How does a small protein hold on to a surface where oily side chains lie among polar and charged ones? That was the problem posed by a largely helical site on the probable disease resistance protein At1g52660 from mango, Mangifera indica.

The target sequence was: MGCDKTFTVGTLTKQESWALFKELVGMDVENSIISSIAREVTAECDGLPIAIVTVARALKNRGMYEWRDALQQLKRSTSTNIEGMHENIS

The starting binder was this nanobody: EVQLVESGGGQVETGGSLRLSCQASGSIDDIFLMAWFRQRPGKEREFVATILIILSPTTYGSSVKGRFTISRDNAKSTVYLQMNSLKPEDTAVYYCYAKAGGRQSWGQGTQVTVSS

The two are predicted to dock like this:
Amino acid sequence: MGCDKTFTVGTLTKQESWALFKELVGMDVENSIISSIAREVTAECDGLPIAIVTVARALKNRGMYEWRDALQQLKRSTSTNIEGMHENIS
Amino acid sequence: EVQLVESGGGQVETGGSLRLSCQASGSIDDIFLMAWFRQRPGKEREFVATILIILSPTTYGSSVKGRFTISRDNAKSTVYLQMNSLKPEDTAVYYCYAKAGGRQSWGQGTQVTVSS
């Protein structure tokens, strides 16, 4: 899966997205402390291969703070309903 | 919604350089990713480069890696594509793309023509 030419043709399933993300991050992310955050990060990429690849490479070998920060930013950018300067009230 | 306007296309010799710009407007605070795609004559639209808003990491298509650079202006939600060492096979219509708020937007495209 994951060839450059197919990124734009279709959207990956949840399972395909996770498989691609794990492959790129490595380090047995599925069985690590960051597993829950990594699954959420993958979901926020919306099945879009270019997002999955780019996020995975950016977060590979990063610490918990960077992972958590990335997740917050992704949630804010994709569909978070933000009012003023406070947290999401939804 | 996000509206995208590309500029900077034109004609250039093999080995030359061009810089494309894409200016986003509208709900730009919701953008999480901007990218460039291209459609070569008779071909399907293909991925060129992307940049995410968080940490600004980038990914490139294999045919342009090392020659093209995507970058952004944080203040204005504008992305650039610096295209160096251009080849005739880079001739295409280049489209800007943005993913924001669960929706995607495309620009109208800008023509790049690389002559031998």

All structures and binding effects here were computed, and none was measured. Residues are numbered sequentially along each chain, without an antibody numbering scheme.

At the start, the nanobody's binding loops CDR1 and CDR2 lay against the target's helices, while CDR3 reached the target's Asp46 and Leu48. Each variant was made from the best design so far, which we will call the template.

## Variant 1: positions 52 and 54

The variant changing leucine 52 to isoleucine and isoleucine 54 to alanine was predicted to be a stronger binder than the starting template. In CDR2, Ile52 kept the target's Thr54 and Val55 and added Ala51. The smaller Ala54 kept the target's Gln73 but gave up Ala70 and Leu74, while the binder's Leu55 gained Ala70 and Gln73, perhaps because it now had room. The binder's Gln104 also reached the target's Val9. Both replacements were carried forward, their separate contributions unknown.

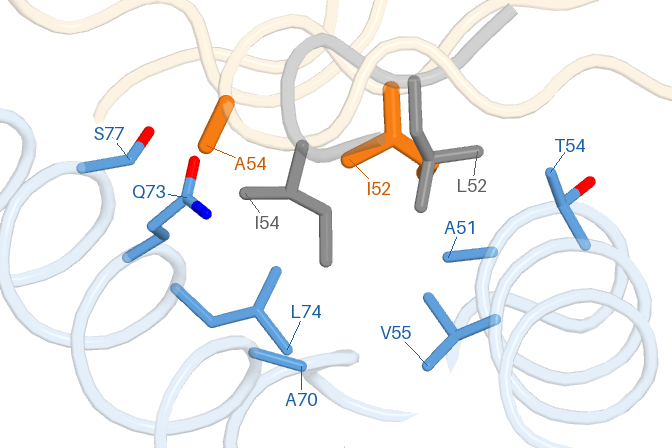
Leucine 52 to isoleucine and isoleucine 54 to alanine, with old side chains gray, new ones orange, and target residues including Ala51, Thr54 and Gln73 blue. The close-ups each come from a single predicted structure, whose polar contacts are dashed; the text follows the consensus of the predictions, so the two can differ.

## Variant 2: positions 29 and 99

With aspartate 29 to serine and lysine 99 to arginine, the nanobody was expected to bind more avidly than the template. Ser29 lost a backbone hydrogen bond to the target's Thr80 and only grazed Ser77, and the binder's Gln104 eased off the target's Val9. Arg99, like lysine, made a salt bridge with the target's Asp46 and rested on Leu48. These contacts did not explain the gain, but both replacements entered the template.

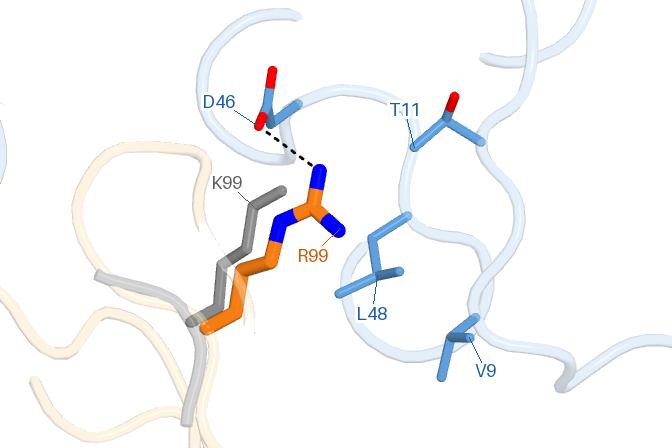
Lysine 99 to arginine, beside the target's Asp46 and Leu48.

## Variant 3: position 58

Now, threonine 58 to aspartate versus the template: the variant's predicted binding was far weaker. Either side chain at this CDR2 position merely brushed the target's Thr54, so the contacts offered no explanation. Adding a charge or losing threonine's branching may have unsettled the loop.

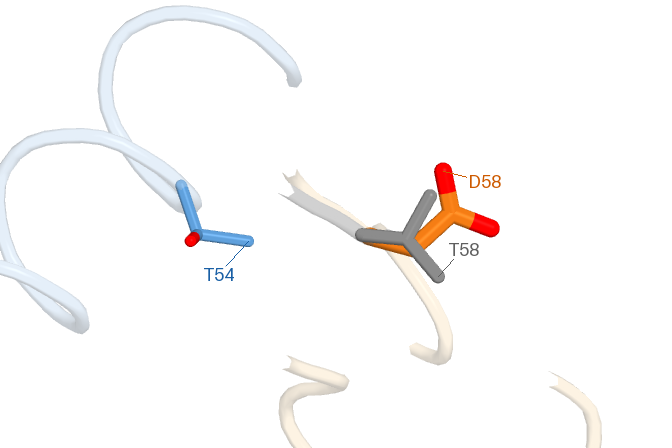
Threonine 58 to aspartate, near the target's Thr54.

## Variant 4: position 99

Changing arginine 99 to alanine gave a much weaker predicted binder than the template. Alanine lost both the salt bridge to the target's Asp46 and the packing against Leu48. The nanobody shifted, and its Phe32, Leu33 and Thr50 lost contacts too, suggesting that the long, positive side chain had anchored more than its own loop.

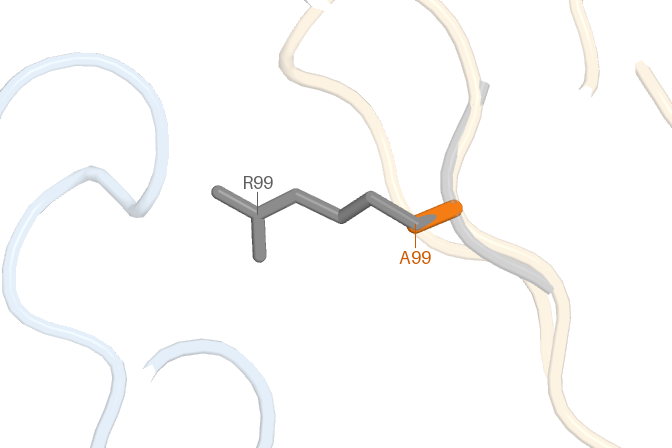
Arginine 99 to alanine, with the old binder laid onto the new pose and no target residue close enough to draw.

## Variant 5: positions 32 and 99

The variant with phenylalanine 32 to histidine and arginine 99 to leucine was expected to bind far less avidly than the template. The binder's Phe32 had lain against the target's Cys45, Ala51 and Leu74, but the variant could not be placed reliably. Leucine cannot form a salt bridge, a plausible cause, although the more polar histidine may have contributed.

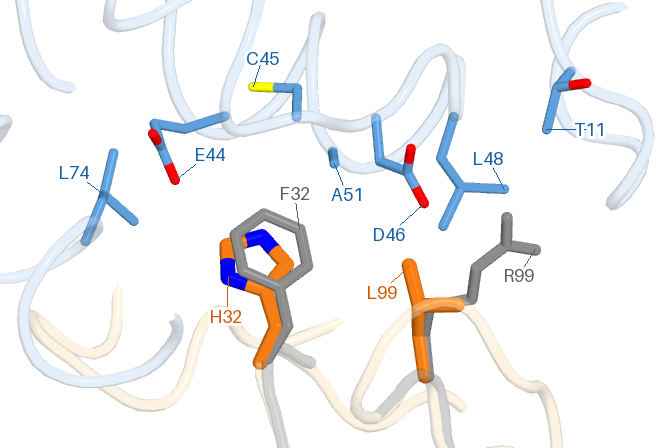
Phenylalanine 32 to histidine and arginine 99 to leucine, laid onto the template's pose near the target's Cys45, Asp46 and Leu48.

## Variant 6: positions 32 and 55

Next, phenylalanine 32 to tyrosine with leucine 55 to valine, against the template: computed binding was much weaker. In a shifted pose, Tyr32 hydrogen-bonded to the backbone of the target's Cys45 and traded Ala51 and Leu74 for Ser77 and Thr78. The shorter Val55 also lost the target's Leu74. The new hydrogen bond apparently could not repay the lost nonpolar packing.

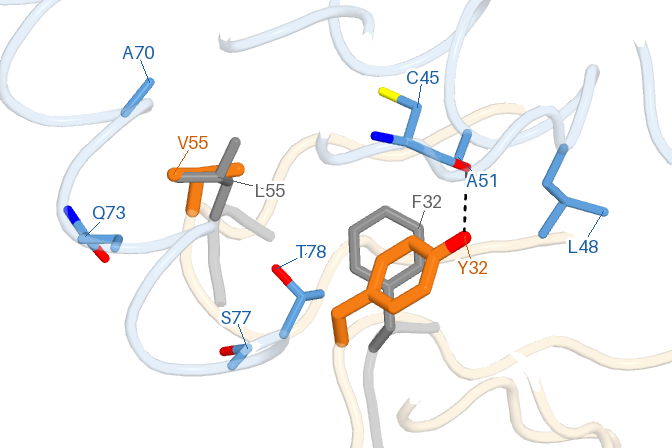
Phenylalanine 32 to tyrosine and leucine 55 to valine, with the target's Cys45, Ala70, Gln73, Ser77 and Thr78.

## Variant 7: positions 30 and 33

Aspartate 30 to proline and leucine 33 to phenylalanine together made a far weaker predicted binder than the template. Pro30 pressed closer to the target's Ser77, and Phe33 met the same target residues as leucine had: Leu48, Ile50 and Ala51. Yet the nanobody moved, so proline's rigidity or the ring's bulk may have spoiled the fit of CDR1.

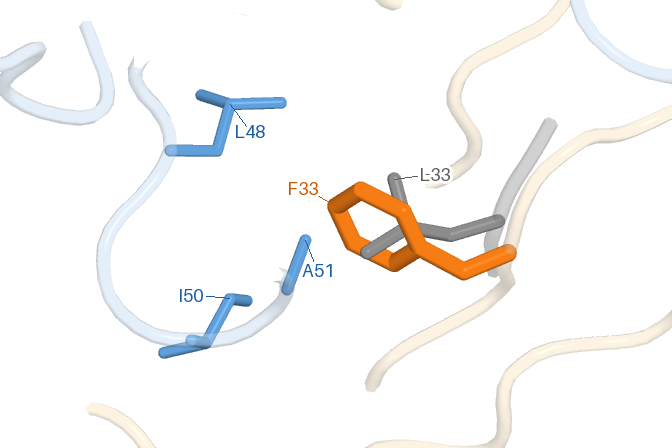
Leucine 33 to phenylalanine, beside the target's Leu48, Ile50 and Ala51.

## Variant 8: position 30

The aspartate 30 to asparagine variant was expected to bind about as well as the template. Aspartate had skimmed the target's Ser77, and asparagine only skimmed Ser77 and Thr80. The negative charge therefore seemed dispensable at this edge of the interface. The template stayed unchanged.

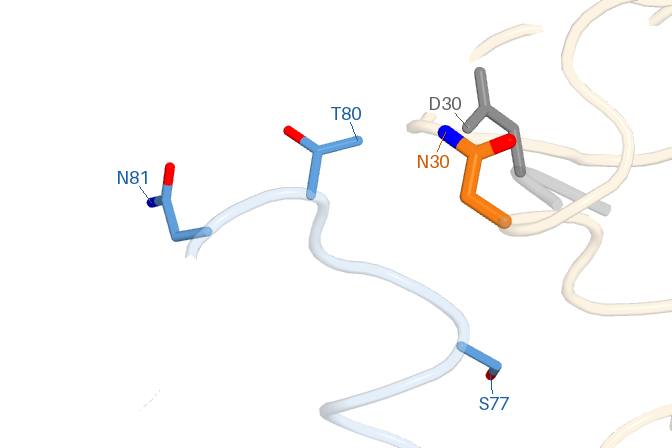
Aspartate 30 to asparagine, near the target's Ser77, Thr80 and Asn81.

## Variant 9: positions 30 and 32

Then came aspartate 30 to threonine with phenylalanine 32 to glutamine: predicted binding fell far below the template's. Thr30 remained peripheral, near the target's Thr80. Gln32 left the target's Cys45, Ala51 and Leu74 for Thr78. A polar amide probably suited that nonpolar patch poorly, though its effect was not isolated.

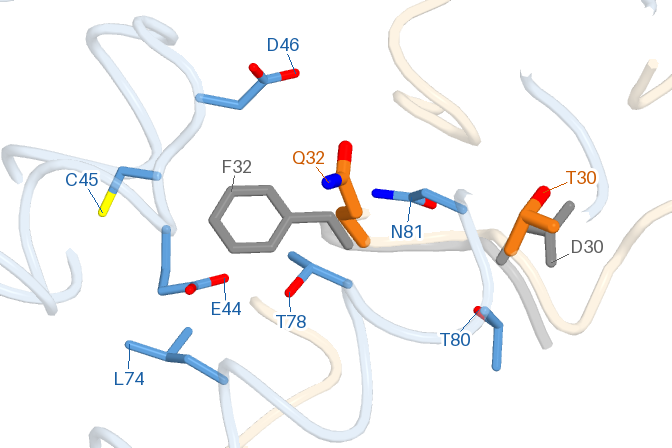
Phenylalanine 32 to glutamine and aspartate 30 to threonine, with the target's Cys45, Leu74, Thr78 and Thr80.

## Variant 10: position 55

As a variant of the template, leucine 55 to asparagine was a much weaker predicted binder. Leucine had nestled against the target's Ala70, Gln73 and Leu74; with asparagine, no dependable arrangement emerged. Because the two side chains are similar in size, the loss pointed to a need for hydrophobic character against this helix.

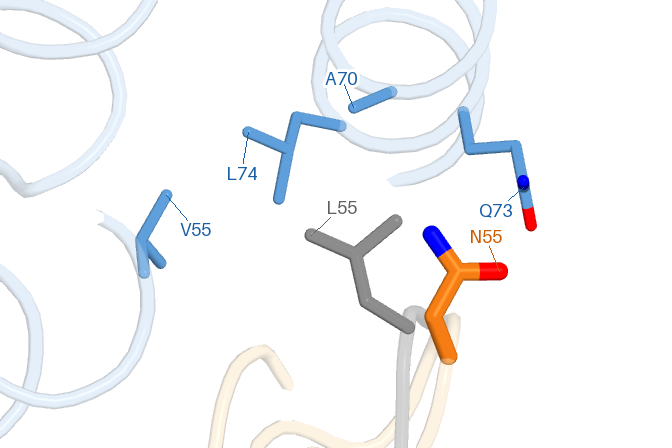
Leucine 55 to asparagine, laid onto the template's pose beside the target's Val55, Ala70, Gln73 and Leu74.

## Variant 11: positions 55 and 58

With leucine 55 to threonine and threonine 58 to asparagine, the nanobody was expected to bind far less avidly than the template. Its placement was again uncertain. A short, polar threonine probably could not reproduce leucine's packing, but position 58 had also been sensitive, so either replacement could have been responsible.

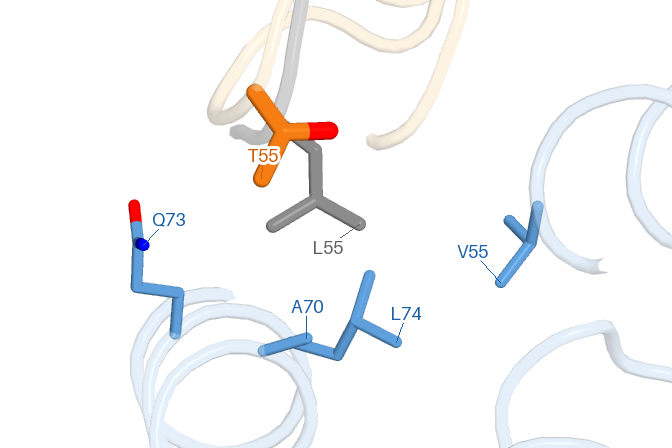
Leucine 55 to threonine, laid onto the template's pose beside the target's Val55, Ala70, Gln73 and Leu74.

## Variant 12: positions 32 and 97

So, phenylalanine 32 to methionine with tyrosine 97 to tryptophan versus the template: modelled binding was far weaker. Met32 kept only the target's Cys45, and Trp97 met the target's Ile50 instead of Val9. As the pose changed, the binder's Leu33 and Trp106 lost the target's Leu48 and Val9, respectively. The larger ring at 97 may have displaced the nanobody, although methionine could have shared the blame.

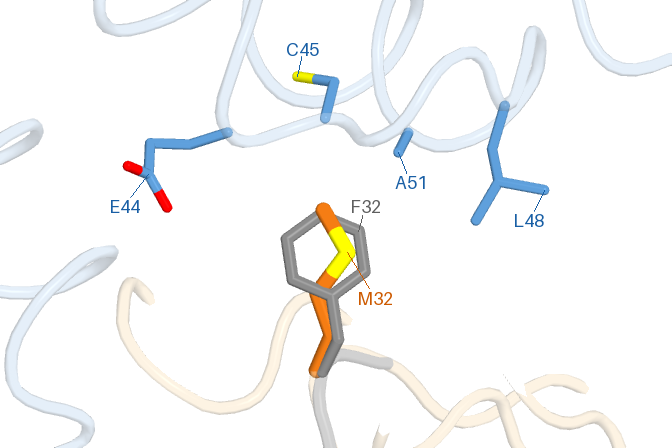
Phenylalanine 32 to methionine, with the old binder laid onto the new pose near the target's Cys45, Leu48 and Ala51.

## Variant 13: position 32

Phenylalanine 32 to leucine produced a stronger predicted binder than the template. Leu32 retained the target's Cys45 but lost Ala51 and Leu74. Elsewhere, the binder's Leu55 gained the target's Val55, while the binder's Leu33 lost the target's Leu48. The local contacts did not explain the improvement; perhaps a compact hydrophobic residue let CDR2 settle better. This replacement was carried forward.

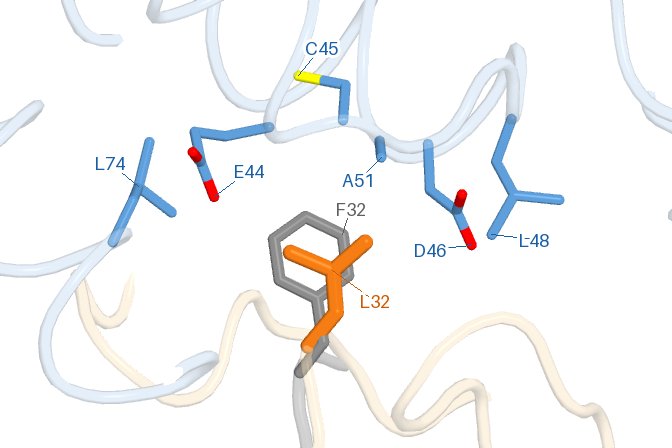
Phenylalanine 32 to leucine, with the target's Cys45, Leu48, Ala51 and Leu74.

## Variant 14: positions 52 and 104

The variant with isoleucine 52 to leucine and glutamine 104 to aspartate was expected to bind about as well as the template. Leu52 lost the target's Thr54, while Asp104, like glutamine, hardly reached the target's Val9. The binder's Leu55 exchanged packing against the target's Val55 and Leu74 for a backbone hydrogen bond to Gln73. The binder's Leu33 regained the target's Leu48, and Arg99 hydrogen-bonded to the target's Val9 backbone. Gains and losses seemed to cancel, and neither replacement was kept.

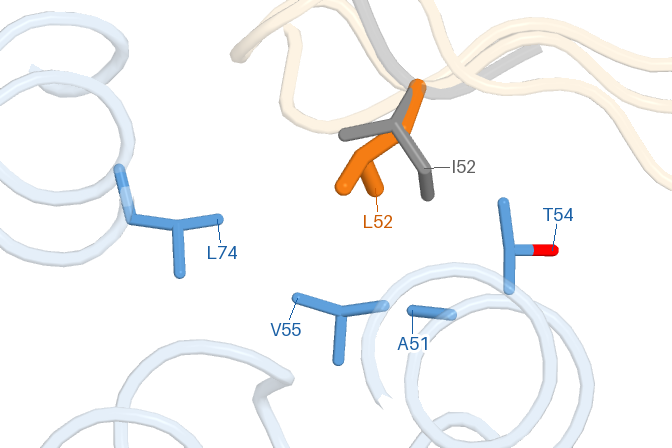
Isoleucine 52 to leucine, beside the target's Ala51, Thr54, Val55 and Leu74.

## Variant 15: positions 33 and 102

Now, leucine 33 to alanine with glycine 102 to lysine versus the template: predicted binding was much weaker. Leu33 had covered the target's Ile50 and Ala51, whereas Gly102 had only grazed the target's Asp46. Trimming the leucine plausibly removed useful packing, but the variant's position was too uncertain to read new contacts.

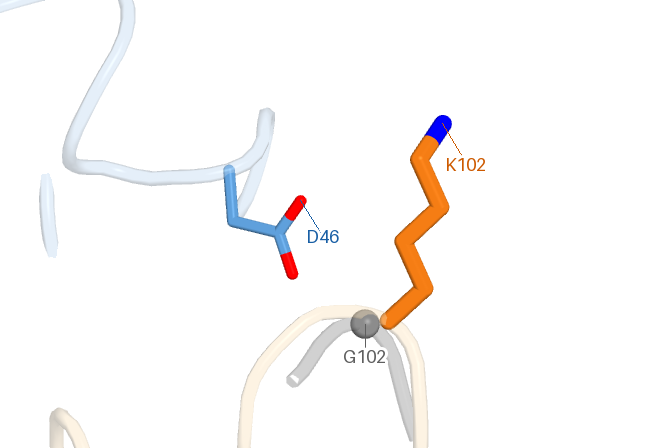
Glycine 102 to lysine, laid onto the template's pose near the target's Asp46.

## Variant 16: position 102

Glycine 102 to lysine alone gave a weaker predicted binder than the template. Despite the target's nearby Asp46, lysine found no lasting partner, though the binder's Leu33 regained the target's Leu48. CDR3 may have needed glycine's flexibility. The loss was smaller than in the preceding variant, suggesting that Ala33 had done additional harm there.

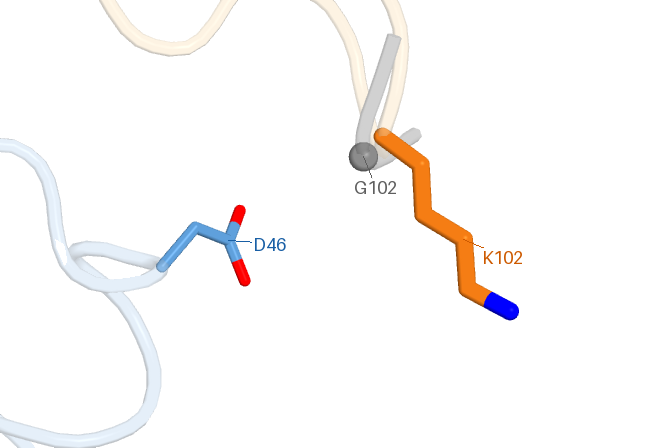
Glycine 102 to lysine, with the target's Asp46.

## What the predictions favored

The best design was variant 13, predicted to bind far better than the start, with a confidently modelled interface. It carried Ser29, Leu32, Ile52, Ala54 and Arg99.

Its sequence was: EVQLVESGGGQVETGGSLRLSCQASGSISDILLMAWFRQRPGKEREFVATIIIALSPTTYGSSVKGRFTISRDNAKSTVYLQMNSLKPEDTAVYYCYARAGGRQSWGQGTQVTVSS

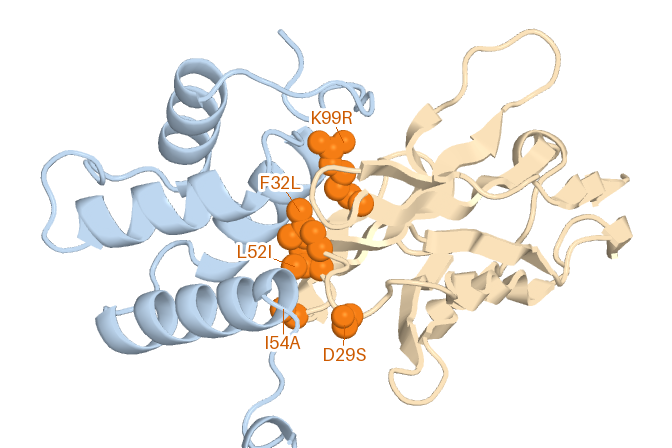
The final complex, with the target pale blue, the binder pale orange and side chains that differ from the start as orange spheres.

The predictions favored moderately sized hydrophobic side chains against the target's helices: the binder's Leu32 on Cys45, Leu33 on Ile50 and Ala51, isoleucine or leucine at 52 on Ala51 and Val55, and Leu55, beside a small Ala54, on Ala70, Gln73 and Leu74. They also favored a long, positive side chain at binder position 99, paired with the target's Asp46. Around these, the binder's Phe37, Tyr97 and Trp106 met the target's Val9, and its Thr59 hydrogen-bonded to the target's Thr54, though none was tested alone.

The clearest things to avoid in the binder were asparagine at 55, aspartate at 58, alanine at 99 and, less severely, lysine at 102. Paired replacements also cautioned against polar residues at 32, resizing 33 and enlarging 97. Overall, the predictions favored well-fitted nonpolar packing beside a preserved salt bridge.